The target is a bacterial HicB-like antitoxin of toxin-antitoxin system domain-containing protein.

Target sequence: MRPLQQTIKAVIRSGDEGGYMAECVEVAVVTQGRTIDETVANLKEAVALHLEGEAPAMFGLRERPTLVITLEVDPTYAQAS

Starting minibinder sequence: SLPEFDDLTPEEQALIRKLMPEGQPIIEEFKKTGDMIGAYRKIKEFAKAKLPDSPILQEVLAFMLQRLVVEEAAKR

The predicted pose of the binder on its target:
Amino acid sequence: MRPLQQTIKAVIRSGDEGGYMAECVEVAVVTQGRTIDETVANLKEAVALHLEGEAPAMFGLRERPTLVITLEVDPTYAQAS
Amino acid sequence: SLPEFDDLTPEEQALIRKLMPEGQPIIEEFKKTGDMIGAYRKIKEFAKAKLPDSPILQEVLAFMLQRLVVEEAAKR
């Protein structure tokens, strides 16, 4: 039996028209938000919905997997929004 | 890793292409309501109803419809 993964990996990056996009690796979930906080919230909801009523093992995942999110941000200037 | 549309057989690709227009009403409702989680729920239900025996194809179809939702959300 292959070991099951505890984590779902996702990447958040800037969208071409502003805002952010999130895309998961292990499950077919992509979402969007205007801020990083909104995008994380939307991602959490979308992933929870995606797994609802499903056996996580079919995705190679342990029960109640967690998200590990990588942020691709511009290195130049963080400004308070 | 998630299978991509290009990794499917020609028969599977044809089925996905046939089903995509049938999912368009979900996108149109999202355009009116802005309810992303509601759209995702409908996409999941649609994929399971149309492809009950293929979790892989369900994933591919759901991903493709979600991208249409994301494209519409970015315009708002």

Nothing here is measured in the laboratory: all structures are computed, and each effect is judged from the predicted interface.

Trial 1 combines Ala74→Lys and Arg76→Trp at the binder's C-terminal end, where Ala74 grazes target Glu17 and Gln32 and Arg76 has no stable partner. The variant is predicted to bind worse. Lys74 only brushes target Glu17 and Met21, and Trp76 finds no lasting contact, so the local contacts do not explain the loss. The starting design remains the baseline.

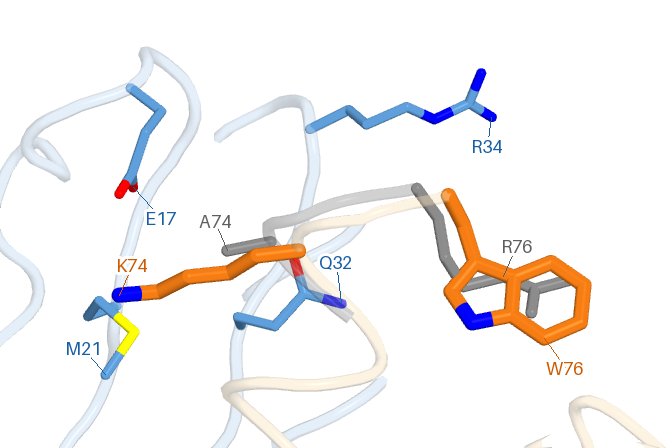
Ala74→Lys and Arg76→Trp with target Glu17, Met21, Gln32 and Arg34; old side chains are gray, new ones orange and target residues blue. Here and below, any dashes link polar atoms that lie close in one sampled model; the text goes by what most predictions agree on, which may be fewer bonds.

Trial 2 makes Lys44→His in binder helix 2. The lysine hydrogen-bonds to the backbone of target Leu49, His50 and Glu52 and forms a salt bridge with Glu54. The modelled interaction gets much weaker. Histidine hardly reaches target Leu49 and His50, probably because this shorter, mostly neutral side chain cannot replace an extended ammonium group.

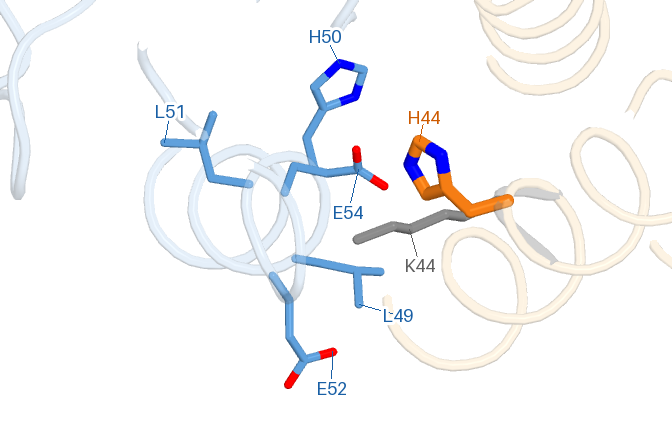
Lys44→His with target Leu49, His50, Glu52 and Glu54.

Trial 3 tests Pro55→Leu in helix 3, where the proline rests against target Met58. The result is a predicted gain. Leucine contacts both Met58 and Phe59 of the target, and fuller coverage of this hydrophobic patch likely accounts for the benefit, even though binder Ile37 loses touch with target Leu49. Leu55 joins the baseline.

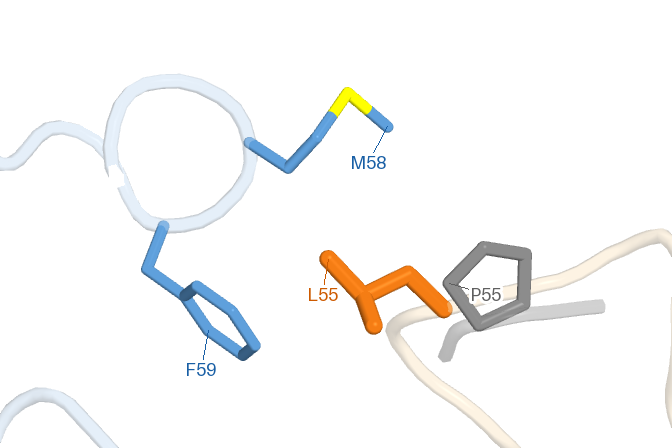
Pro55→Leu with target Met58 and Phe59.

In trial 4, Lys44→Arg replaces the lysine that bonds to three target backbone positions and Glu54. The substitution is predicted to be harmful. Arginine keeps the salt bridge and the bond to target Glu52 but loses those to Leu49 and His50. Positive charge alone seems insufficient, and the flat guanidinium group may fit these backbone oxygens poorly.

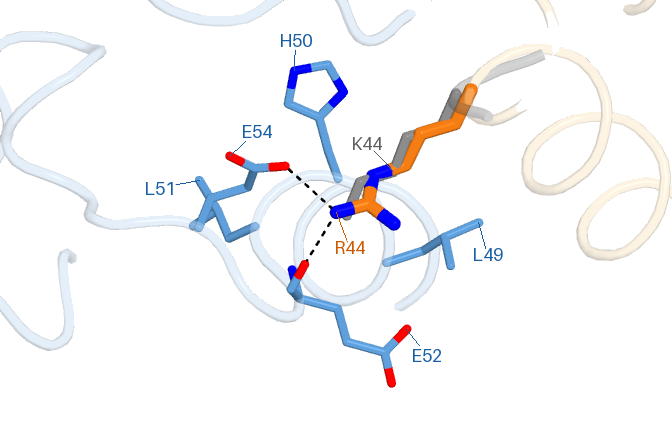
Lys44→Arg with target Leu49, His50, Glu52 and Glu54.

Trial 5 pairs Glu59→Arg with Val70→Asp in helix 3. Binder Glu59 hydrogen-bonds to target His50 and the Ala28 backbone and lies against Ala28 and Phe59, while binder Val70 covers target Met21, Val30, Thr31 and Gln32. The predicted loss is large. No reliable arrangement of the complex emerges, so new contacts cannot be read. Reversing one charge and placing another on a largely nonpolar surface could each be responsible.

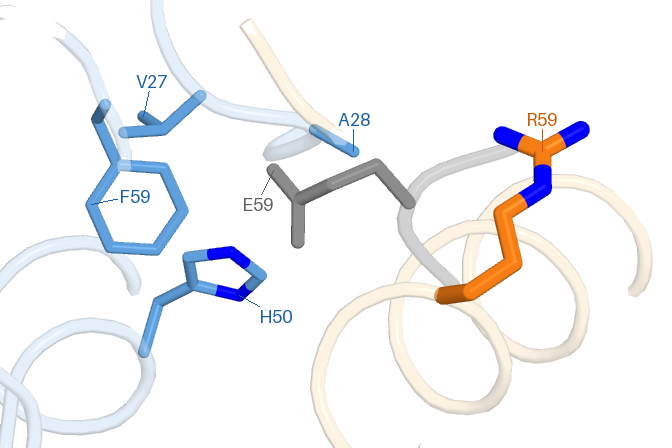
Glu59→Arg with target Val27, Ala28, His50 and Phe59.

Trial 6 introduces Ile37→Asn and Lys44→Met in helix 2. Ile37 touches target Glu45, and Lys44 holds its backbone bonds and salt bridge. This design is predicted to bind worse. Asn37 hydrogen-bonds to target Glu45 and reaches Leu49, whereas Met44 merely leans on target Leu49 and His50. Losing the lysine's polar contacts is a plausible cause, although the two substitutions are not separated.

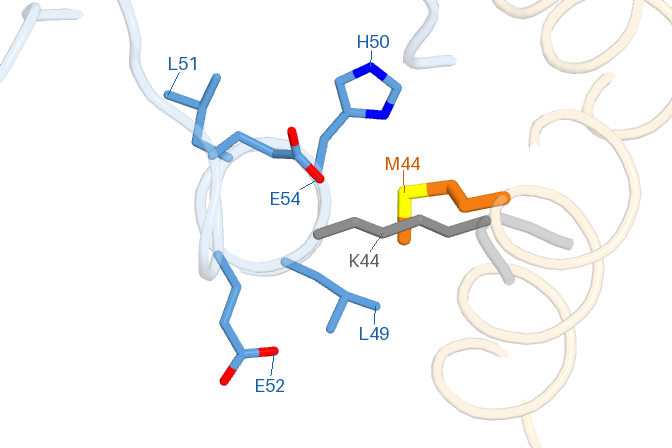
Lys44→Met with target Leu49, His50, Glu52 and Glu54.

Trial 7 changes two neighbours in helix 2, Met36→Leu and Ile37→Met. Met36 skims target Thr31 and Gln32, and Ile37 touches target Glu45. The modelled interaction gets stronger. Leu36 now meets target Asn42, Met37 stretches across target Asn42, Glu45 and Ala46, and binder Tyr40 gains a hydrogen bond to target Thr31 and contact with Leu49. The pair appears to fit the target helix more closely. Neither can be credited alone, and both enter the baseline.

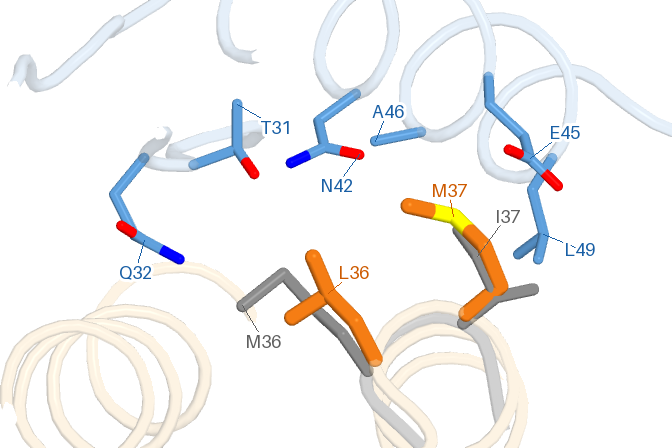
Met36→Leu and Ile37→Met with target Thr31, Gln32, Asn42, Glu45, Ala46 and Leu49.

Trial 8 makes Phe63→Arg in helix 3, where the ring lies over target Glu23 and Val30. Predicted binding is about the same, and the baseline keeps phenylalanine. Arginine contacts target Ala28 and Val30 without forming a salt bridge to Glu23, so its aliphatic stem may simply stand in for the ring.

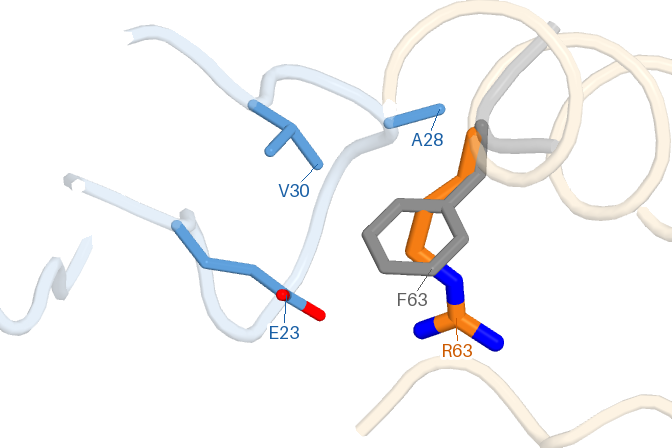
Phe63→Arg with target Glu23, Ala28 and Val30.

In trial 9, Glu59→Ala replaces the glutamate that engages target Ala28, His50 and Phe59. The variant is predicted to bind far worse. Alanine only grazes target Ala28, both hydrogen bonds vanish, and binder Leu55 parts from target Phe59. The glutamate probably serves as a polar anchor that also positions the nearby hydrophobic contact.

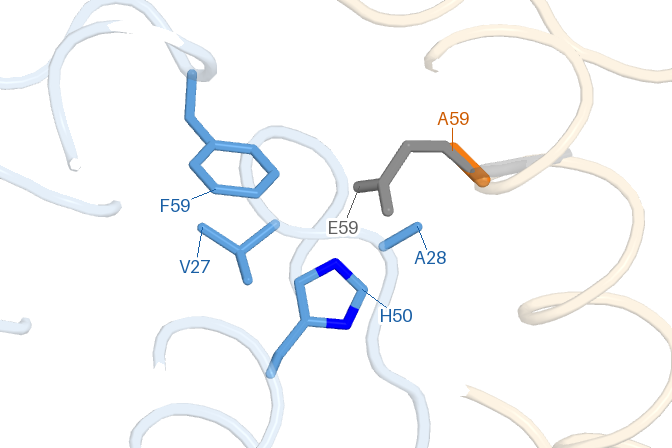
Glu59→Ala with target Val27, Ala28, His50 and Phe59.

Trial 10 tests Tyr40→Glu in helix 2. The tyrosine hydrogen-bonds to target Thr31 and the Val30 backbone and sits against Ala46 and Leu49. A predicted loss follows. Glutamate makes only glancing contact with target Val30, Thr31 and Leu49, and its charge likely suits this rather nonpolar site poorly.

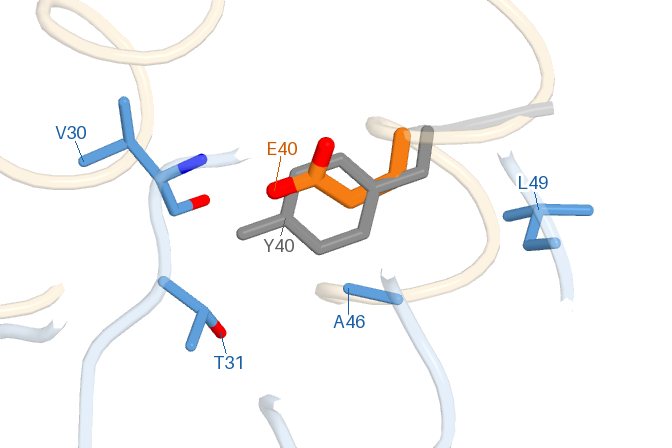
Tyr40→Glu with target Val30, Thr31, Ala46 and Leu49.

Trial 11 makes Tyr40→Val at the same position, where tyrosine links the target's Val30 strand to its Ala46 helix. The modelled interaction weakens. Valine retains contact with target Ala46 and Leu49 but makes neither hydrogen bond. It may fill too little of the space, and its β-branched shape is less suited to a helix.

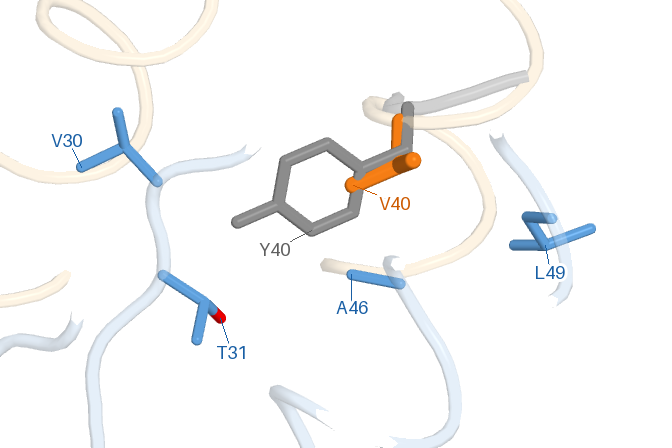
Tyr40→Val with target Val30, Thr31, Ala46 and Leu49.

Trial 12 introduces Ala73→Met late in helix 3, where alanine touches target Gln32. The substitution is predicted to be harmless but brings no gain and is not kept. Methionine has the same single partner, suggesting that extra bulk finds little to bury here.

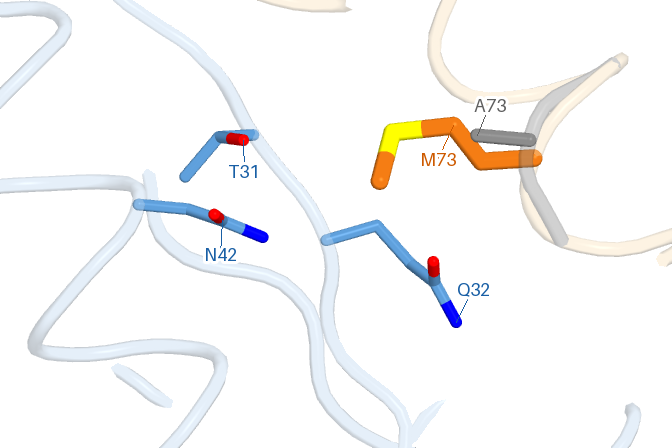
Ala73→Met with target Thr31, Gln32 and Asn42.

In trial 13, Tyr40→Leu replaces the ring that spans target Val30, Thr31, Ala46 and Leu49. The modelled interaction is essentially unchanged, and tyrosine stays in the baseline. Leucine rests on target Ala46 alone, while binder Phe63 and Gln66 gain contacts with target Ala28 and Val30, respectively. The tyrosine's hydrogen bonds thus appear dispensable. Leucine's own contacts do not explain why it fares better than valine, though greater size or helix preference might.

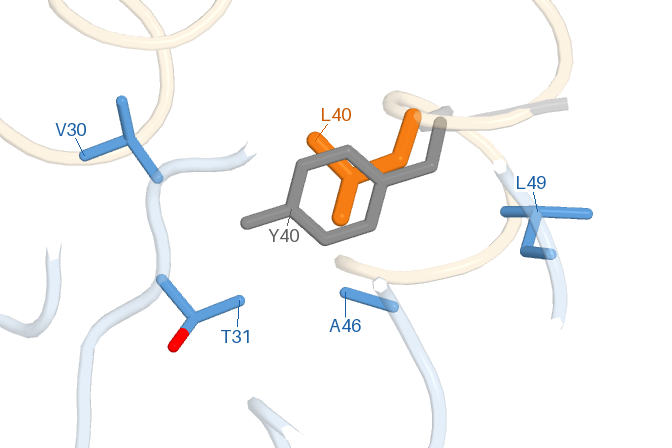
Tyr40→Leu with target Val30, Thr31, Ala46 and Leu49.

Trial 14 makes Lys44→Ile. In this baseline the lysine lies against target His50 in addition to making its backbone bonds and pairing with target Glu54. The design is predicted to bind worse. Isoleucine contacts target Leu49 and His50 without any polar interaction, which suggests that hydrophobic packing cannot compensate for the ammonium group.

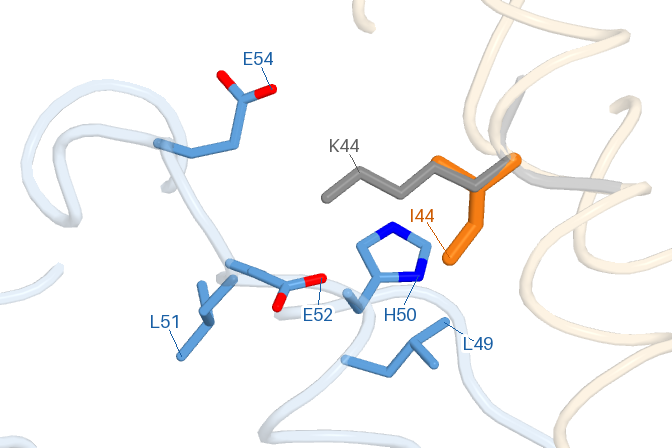
Lys44→Ile with target Leu49, His50, Glu52 and Glu54.

Trial 15 combines Lys44→Tyr with Val70→Asp. The lysine engages target Leu49, His50, Glu52 and Glu54, and the valine covers target Met21 and Val30 through Gln32. The modelled interaction becomes far weaker. The binder cannot be placed with confidence, leaving its contacts unknown. Both trials containing Asp70 end this way, which casts suspicion on it, but each also alters a position that is sensitive by itself.

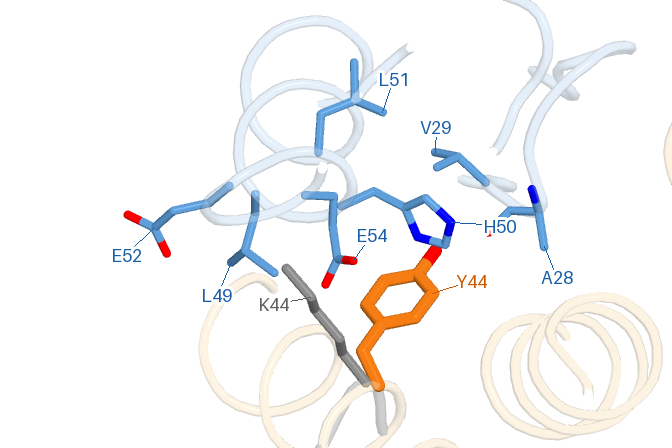
Lys44→Tyr, laid onto the baseline's pose, with target Ala28, Val29, Leu49, His50, Glu52 and Glu54.

Trial 16 tests Ala74→Lys alone, where alanine brushes target Glu17 and Gln32. There is no appreciable predicted change, and the baseline stands. Lysine only skims target Met21 and Gln32, as expected at the edge of an interface. The loss in trial 1 may therefore stem from Arg76→Trp or from the combination, although the baselines differ.

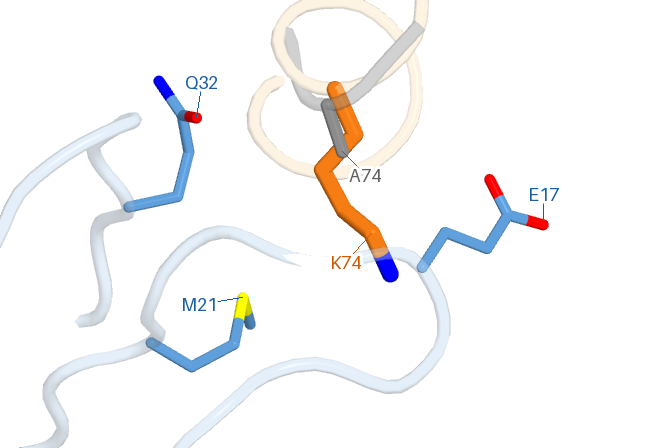
Ala74→Lys with target Glu17, Met21 and Gln32.

The best design carries Met36→Leu, Ile37→Met and Pro55→Leu. Its interface is modelled with confidence, and it is predicted to bind far better than the starting design.

Final sequence: SLPEFDDLTPEEQALIRKLMPEGQPIIEEFKKTGDLMGAYRKIKEFAKAKLPDSLILQEVLAFMLQRLVVEEAAKR

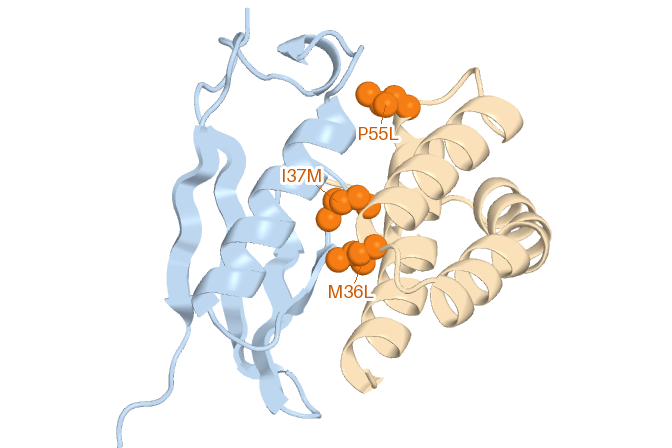
The whole final complex, with the target pale blue, the binder pale orange and side chains that differ from the start as orange spheres.

The predictions favor a binder whose second and third helices present two polar anchors amid hydrophobic packing. Binder Lys44 engages the target backbone at Leu49, His50 and Glu52 and pairs with Glu54, and no replacement tried matches it, including arginine. Binder Glu59 bonds to target His50 and the Ala28 backbone. Around them, the predictions favor leucine at binder position 55 against target Met58 and Phe59, and the Leu36 and Met37 pair along the target helix at Asn42, Glu45 and Ala46. Binder position 40 suits a sizeable uncharged side chain, either tyrosine or leucine. Binder Gln66 and Val70 contact the target around Val30 and are reasonable to keep, although neither is tested alone.

Binder positions 63, 73 and 74 tolerate the single substitutions tried without predicted benefit. The changes to avoid are replacing Lys44, shortening Glu59 to alanine, putting glutamate or valine at position 40 and, less certainly, introducing aspartate at 70 or tryptophan at 76.